Designing a minibinder against serine O-acetyltransferase

The binder covers a largely helical, hydrophobic surface of serine O-acetyltransferase from Bradyrhizobium, where phenylalanine and leucine side chains mix with methionine and a few basic residues. The binder itself is a helical minibinder of 67 residues.

Target sequence: MFDNIRHDLQAYDHDWGAQGFWAMLVYRFGRWRYRVRPALLRKFFSALYKMCFKLIQIITGIELPCEAEIGRNFVIDHFGGIIVSGYTRIGDNCRIRNGVTIGLRRVEEKVAPVIGDNVDIGAGAKLLGPIRIGNNVVIGANAVVITDVPDDSIAVGVPAIIKPRRTQSTADD

Starting binder sequence: SPLAFARALFKIVLAQFSDDEKKQLKKQFKKLVKEDPGKVEEFLEALAAATGSEEEAKKFFKWVLSQ

Computed backbone of the complex, before any changes:
Amino acid sequence: MFDNIRHDLQAYDHDWGAQGFWAMLVYRFGRWRYRVRPALLRKFFSALYKMCFKLIQIITGIELPCEAEIGRNFVIDHFGGIIVSGYTRIGDNCRIRNGVTIGLRRVEEKVAPVIGDNVDIGAGAKLLGPIRIGNNVVIGANAVVITDVPDDSIAVGVPAIIKPRRTQSTADD
Amino acid sequence: SPLAFARALFKIVLAQFSDDEKKQLKKQFKKLVKEDPGKVEEFLEALAAATGSEEEAKKFFKWVLSQ
Repeated sequence: MFDNIRHDLQAYDHDWGAQGFWAMLVYRFGRWRYRVRPALLRKFFSALYKMCFKLIQIITGIELPCEAEIGRNFVIDHFGGIIVSGYTRIGDNCRIRNGVTIGLRRVEEKVAPVIGDNVDIGAGAKLLGPIRIGNNVVIGANAVVITDVPDDSIAVGVPAIIKPRRTQSTADD
Repeated sequence: SPLAFARALFKIVLAQFSDDEKKQLKKQFKKLVKEDPGKVEEFLEALAAATGSEEEAKKFFKWVLSQ
């Protein structure tokens, strides 16, 4: 809990007032309380977590349940319209923005995206269903991603089209 | 202060437990603090950094222990 919170604060440039940071704090608390051993004490912290989760959801429009598995340095830019399924797995150094949905394609299929490291997800993007997003991926704003995205790729459009990621003007791979 | 709000939430949740449960919670929380004081202090330091006030974090922790 504590190491992840310190990394979170650094990732938000020590802006402890950022709504995304507060959502991450509540998320990390929810994860920590699973490890509380006395059942009655865990029940108390679970009740406290549920109130904090609902309050953050209402105030910020960020739904980030503690059931989701999220790595280090997860950054939420802005707020509002953010929904992350509890079935989601996200690696390290990922970033999302307002209006992003990471969730199920069908309610009866309880499998959400598995997302790698260093993934930058544009505002309003929808990542849906049992898909794998690789490492070093950029998801364009408002993209609808319903298929796997390989490492080192860009996904843009509705439905998303996958292109190689370029960081230089040359055409090297 | 953000920690005054945290105190209010703490009280609201605690009110949902019976008097016997409150006694057990107090005992278990004091045992948790006694068995792992380093983790408790690390949590308080992280909370102080997150809220911008070490003094308020310490007051909150002392208040929790009095409950």

All structures and binding outcomes here are computational estimates, and none has been measured. Each variant is built on the current lead, initially the starting binder, and compared with it. Edits carry forward only when a variant takes the lead.

The first variant combines Leu14Lys in helix 1 with Leu25Ile in helix 2. Both leucines contact target Phe44, and binder Leu25 also meets target Leu40 and Leu41. The pair is computed to be favorable and becomes the current lead. Lys14 only grazes Phe44, Ile25 keeps Leu40 and Phe44, and binder Leu9 gains target Cys52. These contacts do not clearly explain the improvement.

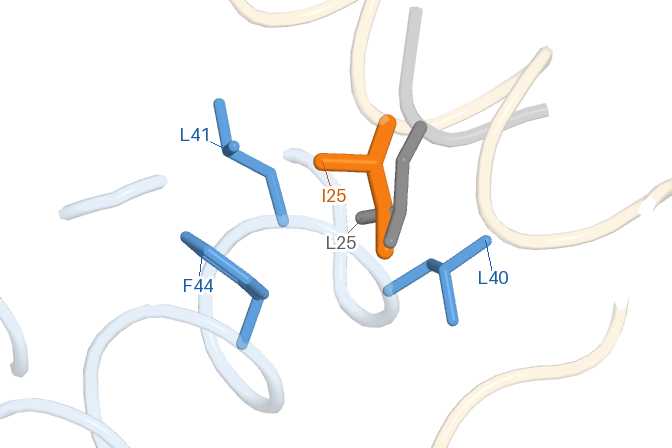
Leu25Ile beside target Leu40, Leu41 and Phe44, with the old side chain gray, the new one orange and target residues blue. The close-ups each come from a single predicted structure, whose polar contacts are dashed; the text goes by what most predictions agree on, which may be fewer bonds.

In helix 3, Glu45Asp shortens a side chain that forms a salt bridge with target Arg6, while Ala46Met enlarges one that just brushes target Ile5 and Leu25. The result is computed to be favorable, and both edits carry forward. The binder shifts, placing Asp45 against target Phe2 and Met46 among target Phe2, Ile5, Phe29 and Trp32. Binder Lys39 gains a backbone hydrogen bond to Trp32. Flexible, nonpolar methionine plausibly fills space that alanine leaves open, though this variant cannot separate the edits.

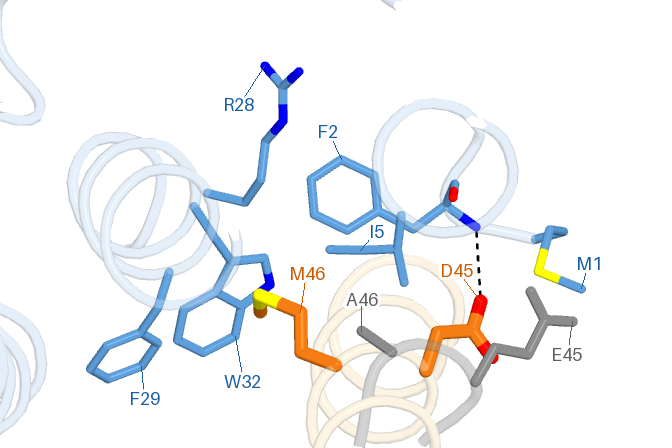
Ala46Met and Glu45Asp near target Phe2, Ile5, Phe29 and Trp32, with the old binder laid onto the new pose.

Phe5Leu and Glu21Lys alter residues resting on target Leu55 and Leu40, respectively. They are computed to be neutral together, so the lead stays. Leu5 has no consistent target contact, while Lys21 still lies against Leu40. The Phe5 contact and the charge at binder position 21 may both matter little.

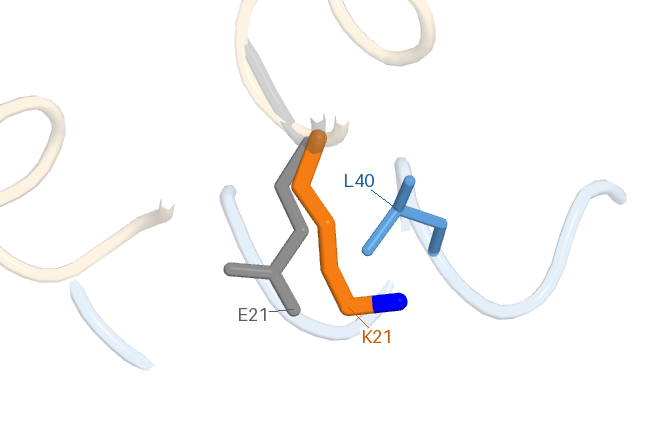
Glu21Lys next to target Leu40.

The next variant carries Phe10Glu, at a contact with target Phe44, and Asp45Ile, at a contact with target Phe2. It is computed to be strongly unfavorable. Ile45 keeps Phe2, but Glu10 makes no lasting contact, and binder Val13 loses target Ala47, Leu48 and Met51 even as binder Phe5 gains contacts. A carboxylate facing this nonpolar surface may unsettle helix 1, although a cost from Ile45 cannot be excluded.

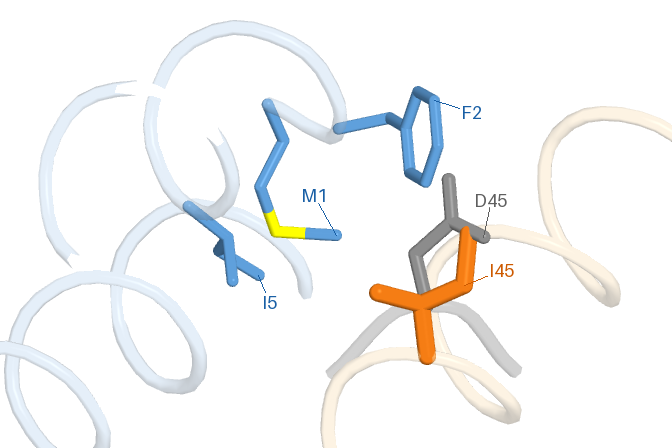
Asp45Ile with target Met1, Phe2 and Ile5.

Leu32Glu replaces a helix 2 leucine that sits against target Leu41. This single edit is computed to be unfavorable. The glutamate still reaches Leu41 and adds target Pro38, so the likely problem is chemical: a charge gives up water there without finding a polar partner.

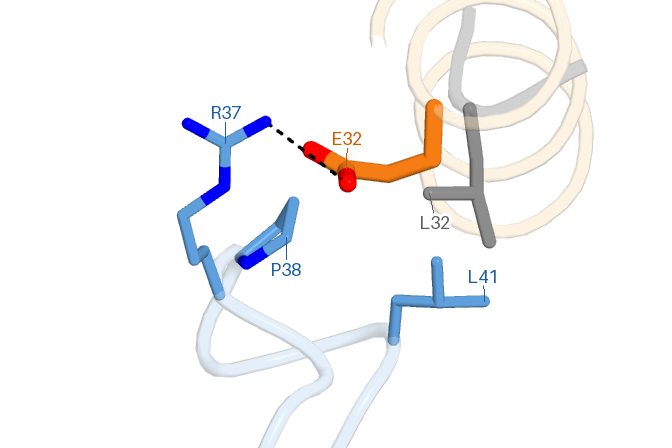
Leu32Glu near target Arg37, Pro38 and Leu41.

Phe10Tyr adds a hydroxyl to the ring touching target Phe44, and Phe61His changes a helix 4 residue with no regular target contact. The computed outcome is essentially unchanged. Tyr10 retains Phe44, His61 stays off the target, and binder Phe29 loses target Leu41. Tyrosine probably offers much the same aromatic packing as phenylalanine.

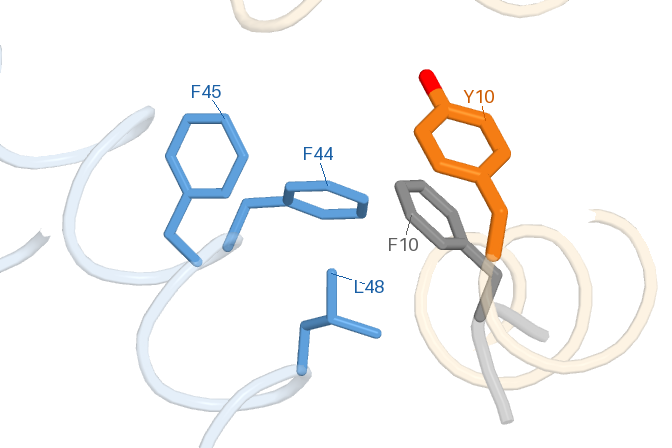
Phe10Tyr alongside target Phe44, Phe45 and Leu48.

Phe17Leu changes a loop residue lying on target Leu40, Lys43 and Phe44, and Phe43Asp changes a helix 3 residue set among target Phe29, Trp32 and Phe45. Together they are computed to be highly unfavorable. The complex cannot be modelled with confidence, leaving the new contacts unknown. Lost aromatic surface and a charge in a nonpolar cluster are both plausible causes.

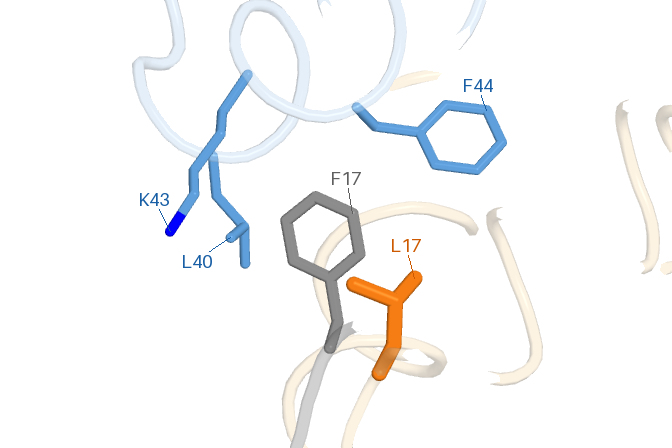
Phe17Leu with target Leu40, Lys43 and Phe44.

Met46Ala restores the starting residue where methionine contacts target Phe2, Ile5, Phe29 and Trp32. The reversal is computed to be unfavorable. Alanine holds none of those contacts, and binder Lys39 loses its backbone hydrogen bond to Trp32. Because binder Asp45 remains, this isolates a contribution from methionine, which probably helps seat helix 3.

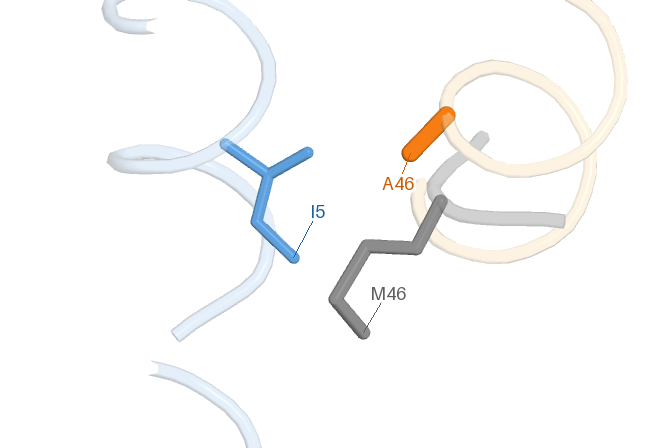
Met46Ala near target Ile5, with the old binder laid onto the new pose.

Ile25Val and Glu42Asp each remove a carbon, the former at target Leu40 and Phe44, the latter at target Phe2 and Trp32. This variant is computed to be unfavorable. Val25 keeps its partners and Asp42 keeps Phe2, but neither Asp42 nor binder Lys39 now packs against Trp32. Shorter reach toward the tryptophan could explain the result, as could looser packing by valine.

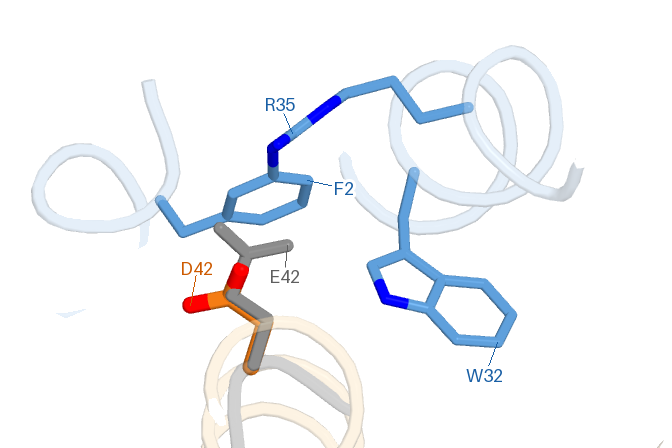
Glu42Asp beside target Phe2, Trp32 and Arg35.

Gln24Glu puts a charge on a helix 2 residue that only skims target Leu40. Its computed effect is neutral. Glu24 settles against Leu40, presumably with its carboxylate still exposed to water.

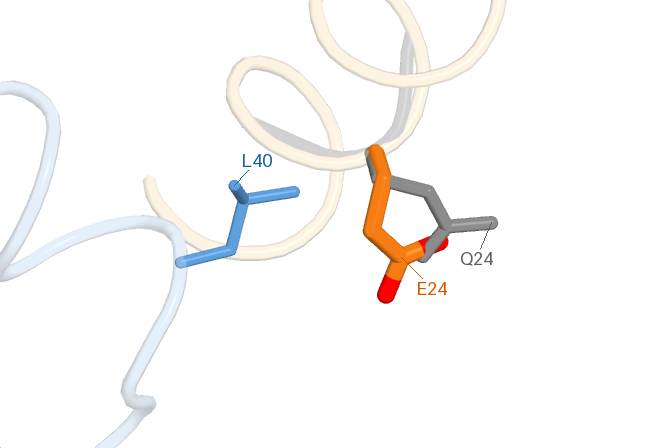
Gln24Glu and target Leu40.

Glu21Ala trims a side chain touching target Leu40, while Ala50Pro replaces a helix 3 residue touching target Trp22. The combination is computed to be unfavorable. Both contacts persist and Pro50 adds target Leu25, so the contacts offer no explanation. Proline lacks the amide hydrogen used in helical hydrogen bonds and may strain the helix, but it is not tested alone.

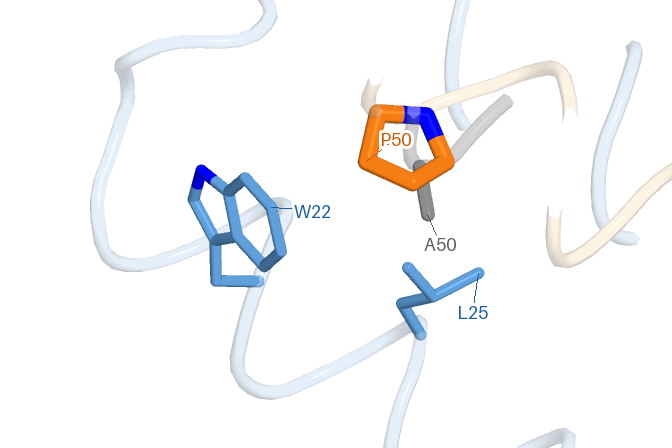
Ala50Pro against target Trp22 and Leu25.

Another variant pairs Ile25Lys, where isoleucine meets target Leu40 and Phe44, with Glu42Tyr, where glutamate meets target Phe2 and Trp32. It is computed to be unfavorable by a wide margin, and no reliable binding arrangement emerges. Lysine may be poorly accommodated on the nonpolar patch, or tyrosine may crowd helix 3 away from the target.

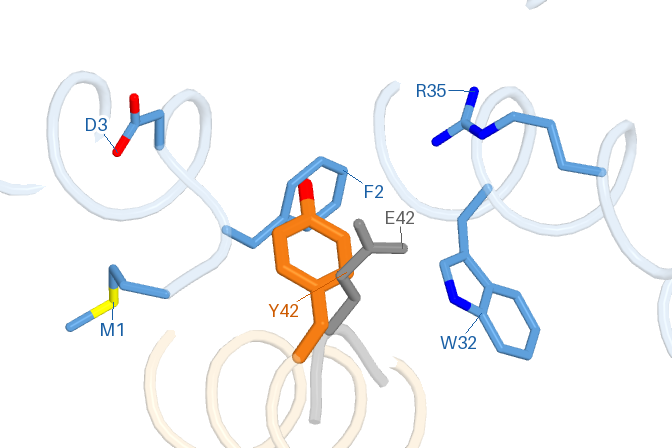
Glu42Tyr near target Phe2, Trp32 and Arg35, with the variant laid onto the earlier design's pose.

Leu32Met edits a contact with target Leu41, and Phe43Arg edits the ring among target Phe29, Trp32 and Phe45. The computed outcome is strongly unfavorable. Met32 spreads onto Trp32 and Phe45, but Arg43 leaves the aromatic cluster for target Phe2, and binder Lys39 loses its backbone hydrogen bond. Both variants with a charge at binder position 43 fare badly, suggesting a need for the nonpolar ring, though each carries a second edit.

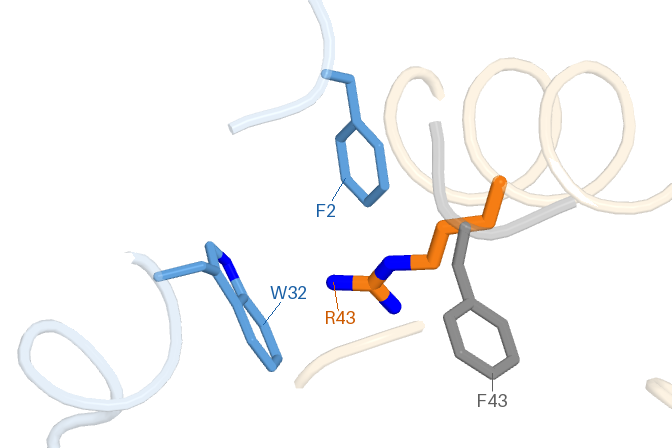
Phe43Arg with target Phe2 and Trp32, the old binder laid onto the new pose.

Lys39Leu changes a helix 3 residue that lies against target Trp32 and Arg35, its positive charge close to the arginine's. The edit is computed to be favorable and joins the current lead. Leu39 keeps these contacts and the backbone hydrogen bond to Trp32, and adds target Val36. Relief of charge repulsion and extra nonpolar packing probably both help.

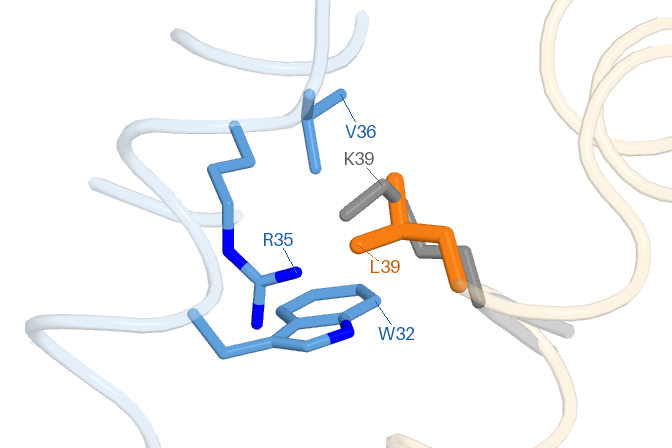
Lys39Leu among target Trp32, Arg35 and Val36.

Phe17Lys replaces the ring on target Leu40, Lys43 and Phe44, and Leu39Tyr replaces the leucine on target Trp32, Arg35 and Val36. This pairing is computed to be very unfavorable. Tyr39 preserves the packing and adds hydrogen bonds to the target backbone at Trp32 and Val36, whereas Lys17 has no stable contact. Losing the loop's aromatic anchor is the likelier cause, though neither edit is isolated.

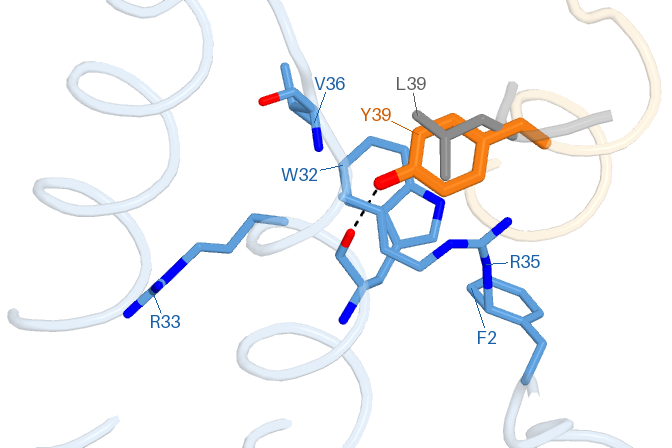
Leu39Tyr near target Trp32, Arg33, Arg35 and Val36.

Phe10Trp enlarges the ring on target Phe44, accompanied by Gln24Glu at a contact with target Leu40. Little changes in the computed outcome. Trp10 extends to target Phe45 and Leu48, Glu24 keeps Leu40, and binder Leu9 loses target Leu55. The gains and the loss may offset each other.

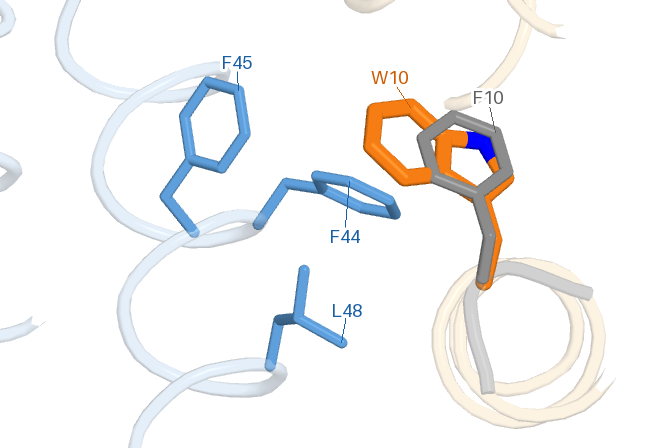
Phe10Trp beside target Phe44, Phe45 and Leu48.

Phe10Trp is next combined with Lys14Leu, where the old phenylalanine rests on target Phe44 and the lysine hardly reaches it. The variant is computed to be neutral. Trp10 again adds target Phe45 and Leu48, Leu14 meets Phe44, and binder Leu9 loses target Leu55. Restoring leucine has no evident cost, hinting that the first variant's gain owes more to Leu25Ile.

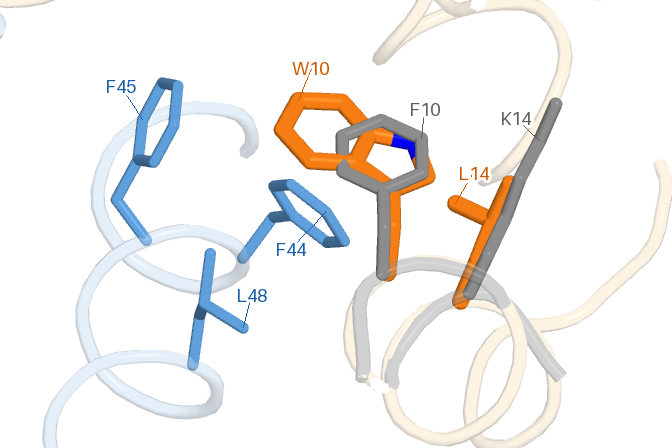
Phe10Trp and Lys14Leu with target Phe44, Phe45 and Leu48.

Val13Ala shrinks a helix 1 residue touching target Phe44, Ala47, Leu48 and Met51. It is computed to be on a par with the current lead. Alanine retains Phe44 and Leu48, and binder Lys14 now rests on Phe44. The valine's contacts with Ala47 and Met51 seem dispensable here.

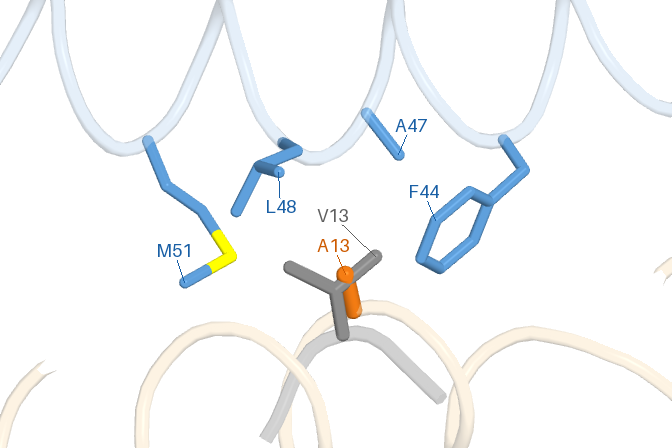
Val13Ala facing target Phe44, Ala47, Leu48 and Met51.

Phe10Trp alone changes the ring that contacts target Phe44. The edit is computed to be neutral and is not kept. Tryptophan adds target Phe45 and Leu48, while binder Asp45 gains target Met1 and a hydrogen bond to the backbone of target Phe2. The extra contacts bring no clear predicted benefit, so phenylalanine apparently supplies enough aromatic surface already.

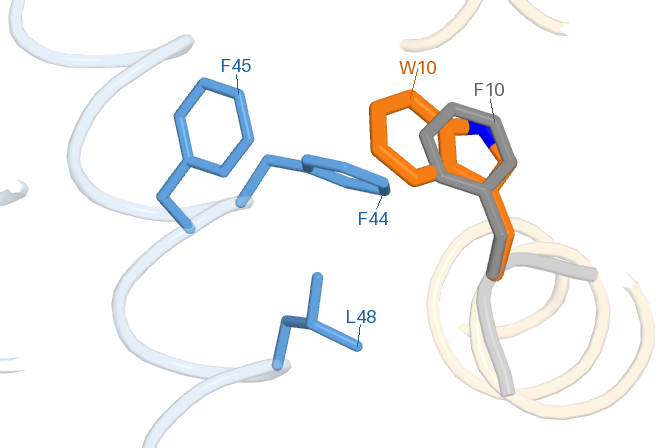
Phe10Trp against target Phe44, Phe45 and Leu48.

The best design overall is the lead established by Lys39Leu, which also carries Leu14Lys, Leu25Ile, Glu45Asp and Ala46Met. It is computed to be far more favorable than the starting binder, and its interface is predicted with confidence.

Final binder sequence: SPLAFARALFKIVKAQFSDDEKKQIKKQFKKLVKEDPGLVEEFLDMLAAATGSEEEAKKFFKWVLSQ

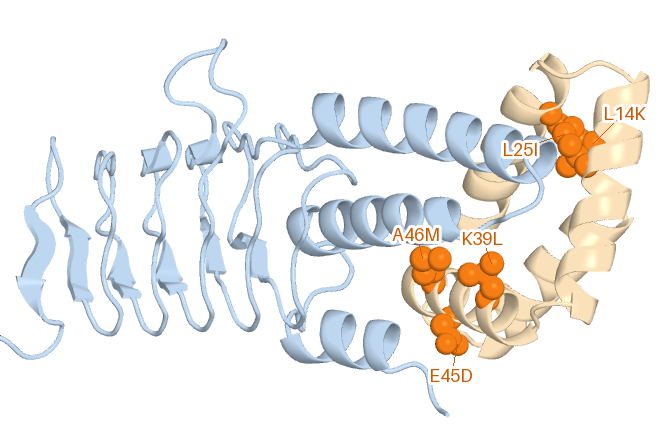
The final complex, with the target pale blue, the binder pale orange and side chains that differ from the start as orange spheres.

The predictions favor nonpolar coverage of two neighboring target patches. Around target Phe29 and Trp32, they favor a long hydrophobic side chain at binder position 46, as methionine provides, and leucine over lysine at position 39, beside target Arg35. Single edits support both choices. Paired edits suggest keeping binder Phe43 in the aromatic cluster, along with binder Glu42, which reaches Trp32 and forms a salt bridge with Arg35 in the final model.

Around target Leu40, Leu41 and Phe44, the predictions favor binder Leu32 over glutamate and, on evidence from paired edits, phenylalanine at 17, isoleucine at 25 and an aromatic ring at 10, where a larger ring adds little. Binder positions 5, 13, 14 and 24 appear tolerant of the edits tried. The changes to avoid, as far as the predictions show, are charges at binder positions 10, 17, 25, 32 and 43, a positive charge beside target Arg35, alanine at 46 and possibly proline in helix 3.